# Fitting a minibinder to RepA

The surface we are covering has a largely hydrophobic helical stretch, a neighbouring sheet, and loops rich in charged and polar side chains. It belongs to the replication protein RepA from Thermococci.

The target sequence: MEEVPQIRRRRPAVEKKIAEITPEDVRVSLVGKVVKVDKIDYIFWLDDGTGVIAIECEENILPKIGQTVRVIGRVIRNEKVHIYGEVVQDFSNVNLDYLEEIQELEKKILPKLENALVWWLE

Our starting binder, with 70 residues, two strands and two helices: QNKIGPGYLDALISFEAEGEYHDLFIPIPEKGLSTDEKIEIIFNEIKNEVKGSPKAVKAVEAARKEVLAQ

Predicted structure:
Amino acid sequence: MEEVPQIRRRRPAVEKKIAEITPEDVRVSLVGKVVKVDKIDYIFWLDDGTGVIAIECEENILPKIGQTVRVIGRVIRNEKVHIYGEVVQDFSNVNLDYLEEIQELEKKILPKLENALVWWLE
Amino acid sequence: QNKIGPGYLDALISFEAEGEYHDLFIPIPEKGLSTDEKIEIIFNEIKNEVKGSPKAVKAVEAARKEVLAQ
Repeated sequence: MEEVPQIRRRRPAVEKKIAEITPEDVRVSLVGKVVKVDKIDYIFWLDDGTGVIAIECEENILPKIGQTVRVIGRVIRNEKVHIYGEVVQDFSNVNLDYLEEIQELEKKILPKLENALVWWLE
Repeated sequence: QNKIGPGYLDALISFEAEGEYHDLFIPIPEKGLSTDEKIEIIFNEIKNEVKGSPKAVKAVEAARKEVLAQ
């Protein structure tokens, strides 16, 4: 793992379901339930209803079993696909219908923003 | 990170501009705002994030106009 500054080297996160993660994904945003935690290696397993994936993280952001969390992190392809969790947010009290509304806003905005940035900054 | 709780939820806006990566967590109130008003909040935060680059600001304004014209 290289030590370059995190902000300058990250790709934009793409919202995905676990089953939708592909070899081309670099950075993703996932929402799911913590179903298993390894406190020795700082790994937890996230289940979003489409799959289960391992999330490696720093000690200070390790969640608890039963929590619903949003994870933003890099897709890591070593021996198996897992996520290095850069952000772990407690979503246990989030209104899921409102989450869908926000995600639809993101879907409207992000493609237009990306296209405009390419056009005007090219 | 921005707060998540009753009445608010973050929109996640991640993008690259001029070789820099930006991650914005934009708290959006659930009630009291129309869809267009929520879109405006998001674009105002994006514009503020890139305010040091006039070209990036123009790009953000163009995207805002396109989204709101839908």

Every structure and binding outcome here is computed, with no measured affinity behind it. Each candidate mutates the incumbent, our best binder so far, and is compared with it.

## The first strand and the helical contacts

At first pass, Ser14→Arg looks neutral for predicted binding. This serine, on the binder's first strand, rests against target Pro12. Arginine keeps that contact, reaches Ile72 and forms a salt bridge with Glu86. But it also approaches the target's positive Arg27, which loses its salt bridge to binder Asp23. Gains and losses may cancel, and serine stays.

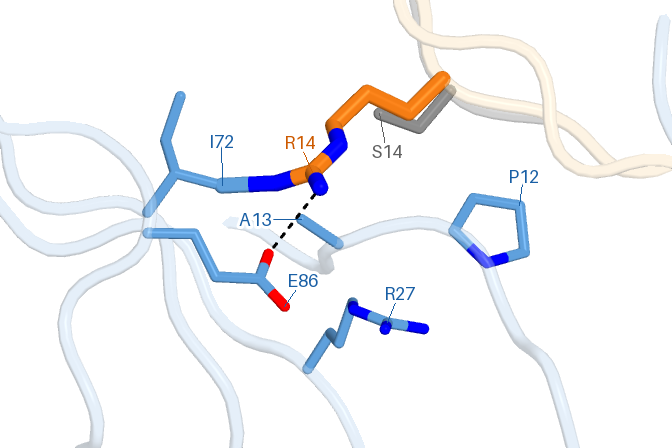
Ser14→Arg near target Pro12, Arg27, Ile72 and Glu86, with the old side chain gray, the new one orange and target residues blue. Each close-up shows one of several predicted models, with close polar atoms joined by dashes; some don't hold up in repeat predictions, and the text doesn't count them.

Given Leu12→Phe, predicted binding rises. On the same strand, leucine touches target Ile72 and makes a backbone hydrogen bond to Glu106. Phenylalanine keeps both and also reaches Ala13 and Ser29, so its flat ring probably fills the space more completely. This becomes the incumbent.

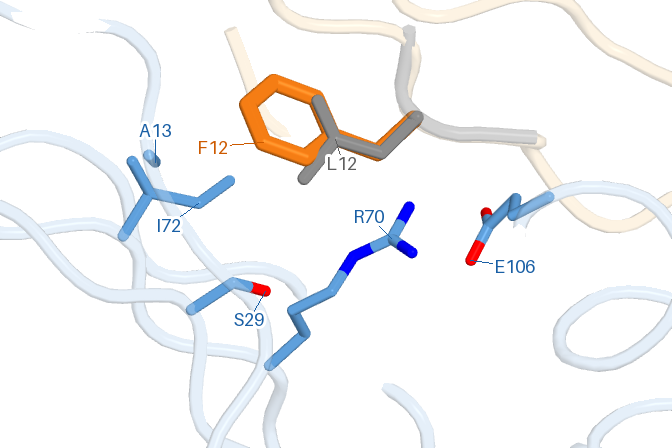
Leu12→Phe among target Ala13, Ser29, Ile72 and Glu106.

Next is Glu66→Ala, with no predicted change from the incumbent. In the binder's second helix, glutamate forms a salt bridge with target Lys112, while alanine merely touches it. The charge pair seems to add little, perhaps because water competes for it. We keep glutamate.

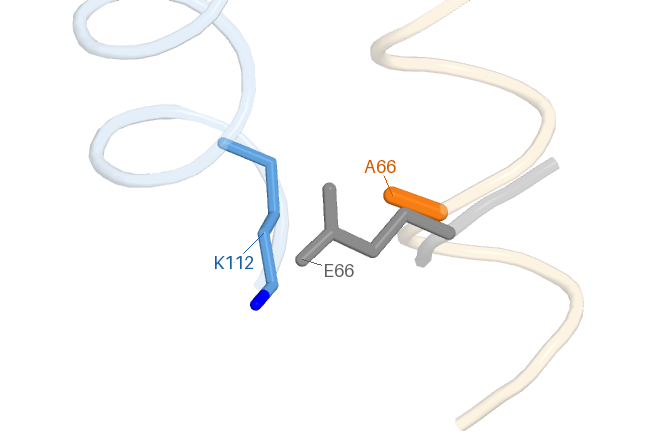
Glu66→Ala beside target Lys112.

## The binder's loops and nearby structure

For Glu30→Pro, modelled binding worsens sharply. In the loop after the binder's second strand, glutamate hydrogen-bonds to target Asn95 and leans on Tyr98. Proline gives up those contacts for a backbone hydrogen bond to Tyr98. The whole binder shifts, and its residues 4, 9 and 12 each lose a contact. Proline's rigid backbone, the missing bond to Asn95, or both could be responsible, and we discard it.

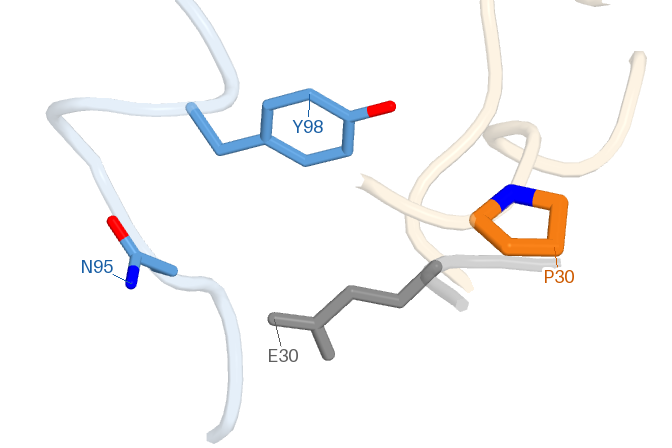
Glu30→Pro with target Asn95 and Tyr98.

With Ile4→Ala, the binder is expected to bind about as tightly. Isoleucine, in its N-terminal loop, lies against target Phe91, whereas alanine only grazes Asp90 and Val94. That hydrophobic contact apparently contributes little at this stage. The incumbent stands.

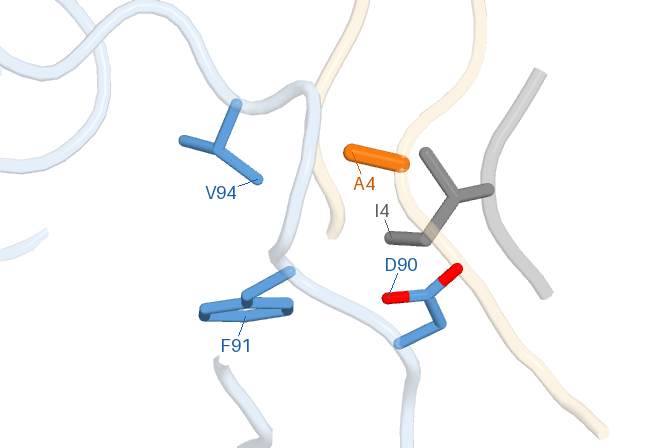
Ile4→Ala near target Asp90, Phe91 and Val94.

A look at Ile4→Val, Pro6→Lys and Lys58→Phe together suggests a gain in predicted binding. Valine preserves the contact with target Phe91, and loop position 6 has no lasting partner before or after. In the second helix, phenylalanine meets target Trp120, which lysine does not reliably reach. That aromatic pairing is a plausible contributor, but no candidate isolates it. All three mutations carry forward.

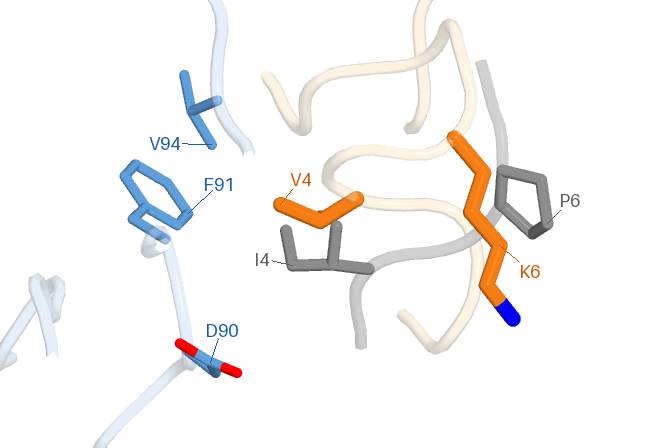
Ile4→Val and Pro6→Lys, with target Asp90, Phe91 and Val94.

## The first strand and the first helix

Predicted binding drops with Ser14→Met. In this incumbent, serine touches target Pro12 and Ala13 and hydrogen-bonds to the Ala13 backbone. Methionine, which has no hydroxyl, touches Pro12 and Arg27 but lets go of Ala13. Binder Phe12 also loses target Ser29, suggesting a disturbed local fit. We keep serine.

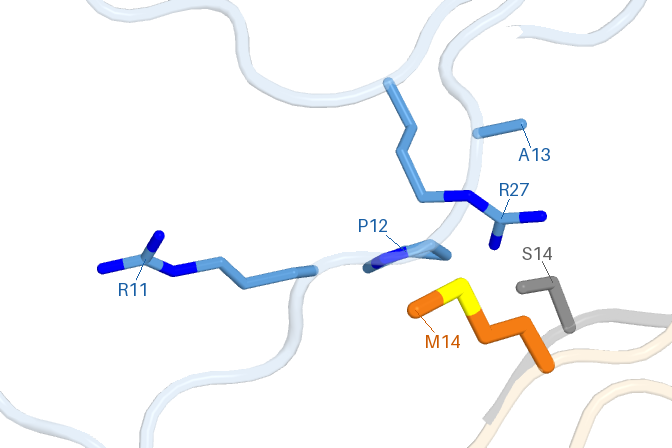
Ser14→Met near target Pro12, Ala13 and Arg27.

Our entry for Phe43→Leu is a predicted tie with the incumbent. Phenylalanine, in the binder's first helix, sits against target Ile109, which leucine scarcely reaches. Binder Ile39 and Ile42 also cover Ile109, which may explain the tolerance. Phenylalanine remains.

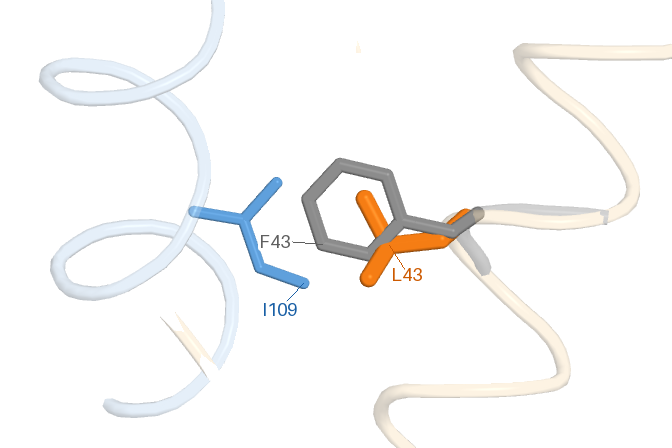
Phe43→Leu beside target Ile109.

When we make Ser14→Tyr, computed binding worsens. Tyrosine retains the contacts with target Pro12 and Ala13, including the hydrogen bond, and adds Leu110. Yet binder Phe12 again loses target Ser29, and binder Phe25 loses Gln89. The cost may lie in unsettling neighbours, although bulk alone cannot explain it, since arginine is tolerated in the starting design. Serine stays.

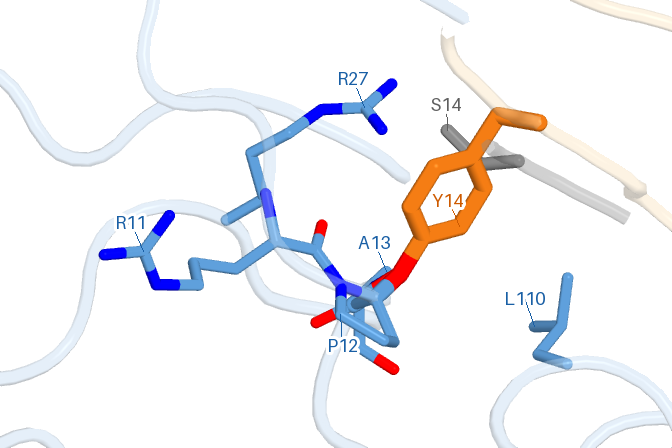
Ser14→Tyr with target Pro12, Ala13, Arg27 and Leu110.

With Phe12→Trp, we expect the binder to hold less tightly. Tryptophan keeps target Ala13, Ile72 and the backbone bond to Glu106, but loses Ser29. Along the strand, binder Asp10 and Ser14 lose their hydrogen bonds to target Arg70 and Ala13. Leucine seems to underfill this site and tryptophan to overfill it, so we retain phenylalanine.

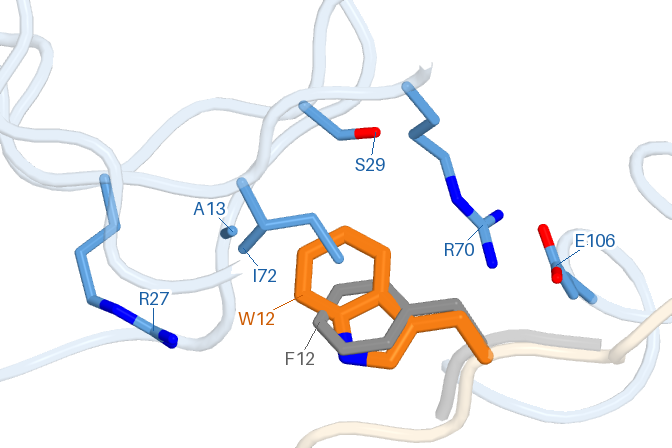
Phe12→Trp among target Ala13, Ser29, Arg70, Ile72 and Glu106.

## The first strand and the N-terminal loop

On inspection, Leu9→Ala seems to help predicted binding. Leucine, early in the first strand, touches target Phe91, Val94, Tyr98, Leu99 and Ile102. Alanine keeps only Tyr98 and Leu99, and binder Ile28 loses its backbone bond to Tyr98. However, binder Asn2 and Val4 now form backbone-to-backbone hydrogen bonds with target Asp90, and Lys3 rests against it. The smaller side chain may give the N-terminal loop room to settle onto the target. This is our new incumbent.

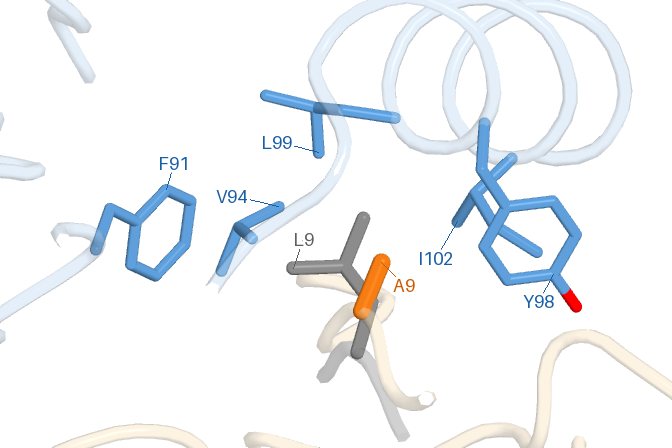
Leu9→Ala with target Phe91, Val94, Tyr98, Leu99 and Ile102.

Given Phe15→Ile, Glu16→Met and Gln70→Glu, modelled binding falls. On the first strand, isoleucine keeps phenylalanine's partners, target Leu113 and Leu117, while methionine loosens the contact with Pro12. At the binder's C terminus, glutamate turns a glancing contact with target Lys112 into a salt bridge. Meanwhile, the N-terminal loop loses its hold on Asp90. We cannot blame any single mutation, and none is kept.

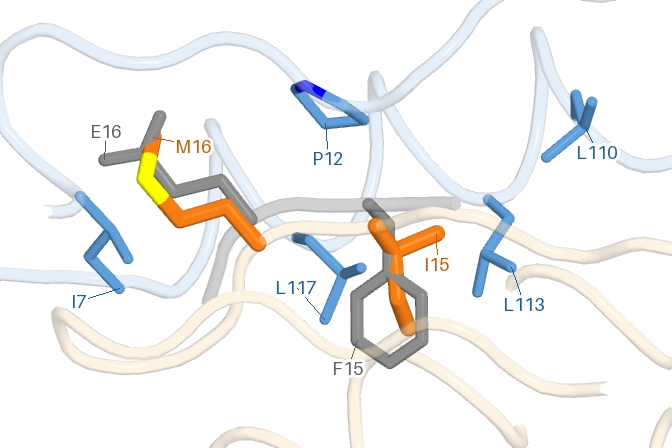
Phe15→Ile and Glu16→Met near target Pro12, Leu110, Leu113 and Leu117.

Then comes Val4→Glu, a predicted step back from the incumbent. Valine nestles against target Phe91 and Val94 while its backbone bonds to Asp90. Glutamate has no stable contact, and binder Asn2 and Lys3 also release Asp90. Given the earlier tolerance of alanine, the likely trouble is a negative charge beside an aspartate and a hydrophobic patch. Valine stays.

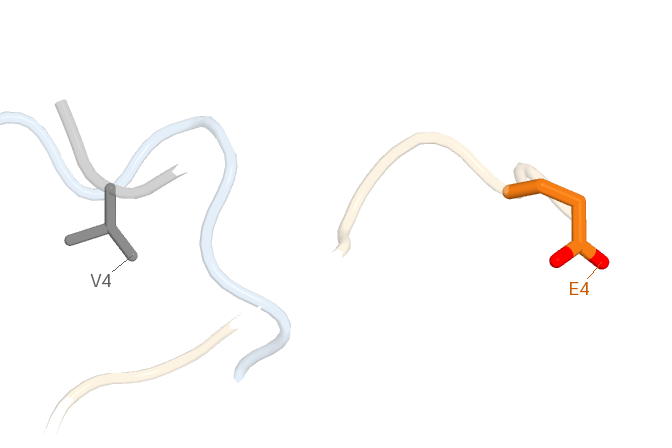
Val4→Glu, with the old binder overlaid on the new pose and no target residue near enough to draw.

In the case of Glu16→Asp, predicted binding worsens. Glutamate lies against target Pro12, and aspartate, with the same charge but one carbon fewer, only brushes Pro12 and Leu117. Reach may therefore matter. Binder Phe25 and Glu30 also lose target Val87 and Asn95, which the local change does not readily explain. We keep glutamate.

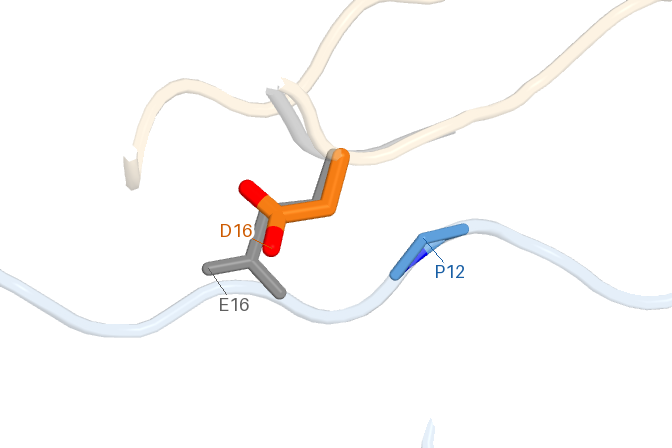
Glu16→Asp beside target Pro12.

With Asp10→Thr, binding is expected to be weaker. Both residues make the strand's backbone hydrogen bond to target Arg70, but only aspartate also bonds to Gln89. Threonine's neutral, branched side chain seems a poor substitute for the carboxylate, so aspartate remains.

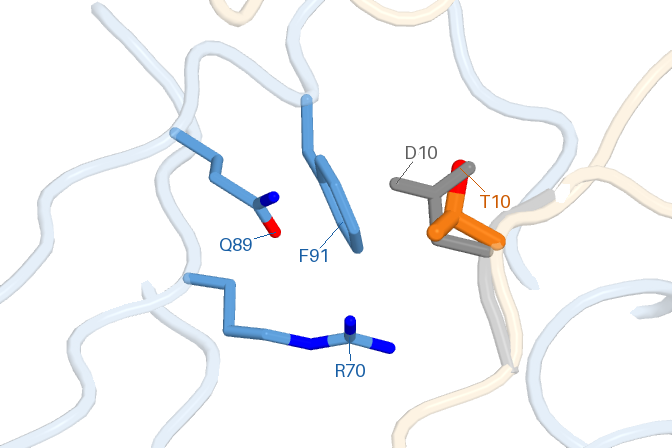
Asp10→Thr with target Arg70, Gln89 and Phe91.

Taken together, Lys6→Asp, Ala9→Val and Arg64→Glu seem to hurt predicted binding. Lysine now touches target Asn93, a contact aspartate loses. Valine adds target Ile102 to alanine's partners, while binder Ile39 loses target Ile109. Position 64, in the second helix, makes no lasting contact either way. Crowding at position 9 or the added negative charge might matter, but we cannot separate them, and the incumbent stands.

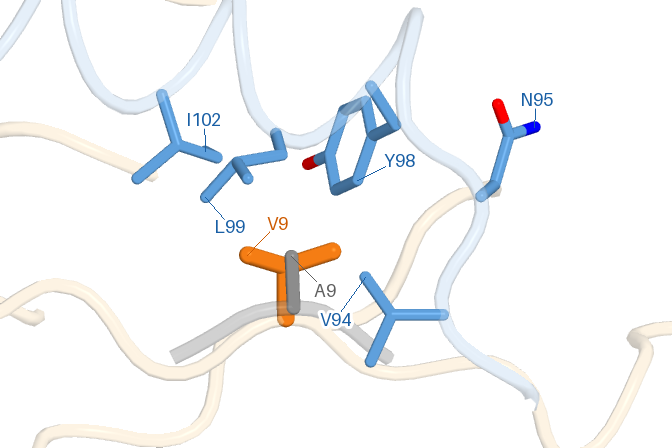
Ala9→Val among target Val94, Asn95, Tyr98, Leu99 and Ile102.

## The whole interface

The best design carries Ile4→Val, Pro6→Lys, Leu9→Ala, Leu12→Phe and Lys58→Phe. It is predicted to bind far better than the start, with a confidently modelled interface.

Its sequence: QNKVGKGYADAFISFEAEGEYHDLFIPIPEKGLSTDEKIEIIFNEIKNEVKGSPKAVFAVEAARKEVLAQ

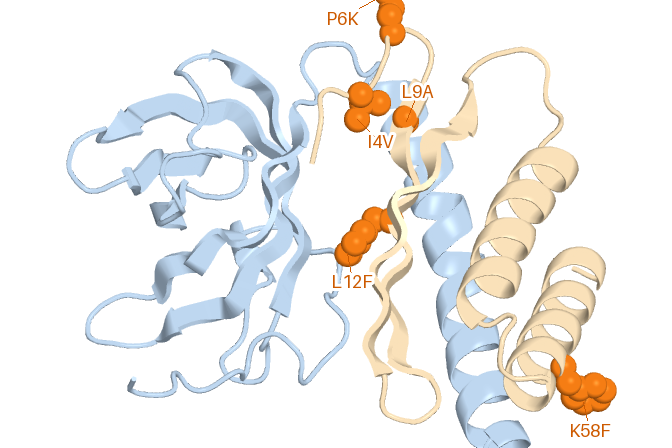
The final complex, with the target pale blue, the binder pale orange and the side chains that differ from the start as orange spheres.

So what does RepA want? The predictions favor hydrophobic cover along its helical stretch, here with binder Phe15 on target Leu113 and Leu117, Ile39 on Leu105 and Ile109, and Phe58 on Trp120, though these contacts are not tested singly. Binder Phe43 and Glu66 appear more negotiable.

The clearest preferences lie along the binder's first strand: a small alanine at 9, aspartate at 10 to bond with target Gln89, phenylalanine at 12 against Ile72 and Ser29, serine at 14 beside Ala13, and glutamate at 16 to reach Pro12. The models also favor an N-terminal backbone paired with target Asp90, with a small nonpolar residue at binder position 4, and they keep binder Glu30 against Asn95.

Above all, they advise against proline at binder position 30. They also disfavor negative charge at 4, tryptophan at 12, and methionine or tyrosine at 14. On this surface, the predictions reward a side chain that lets its neighbours fit, even when it touches less of the target itself.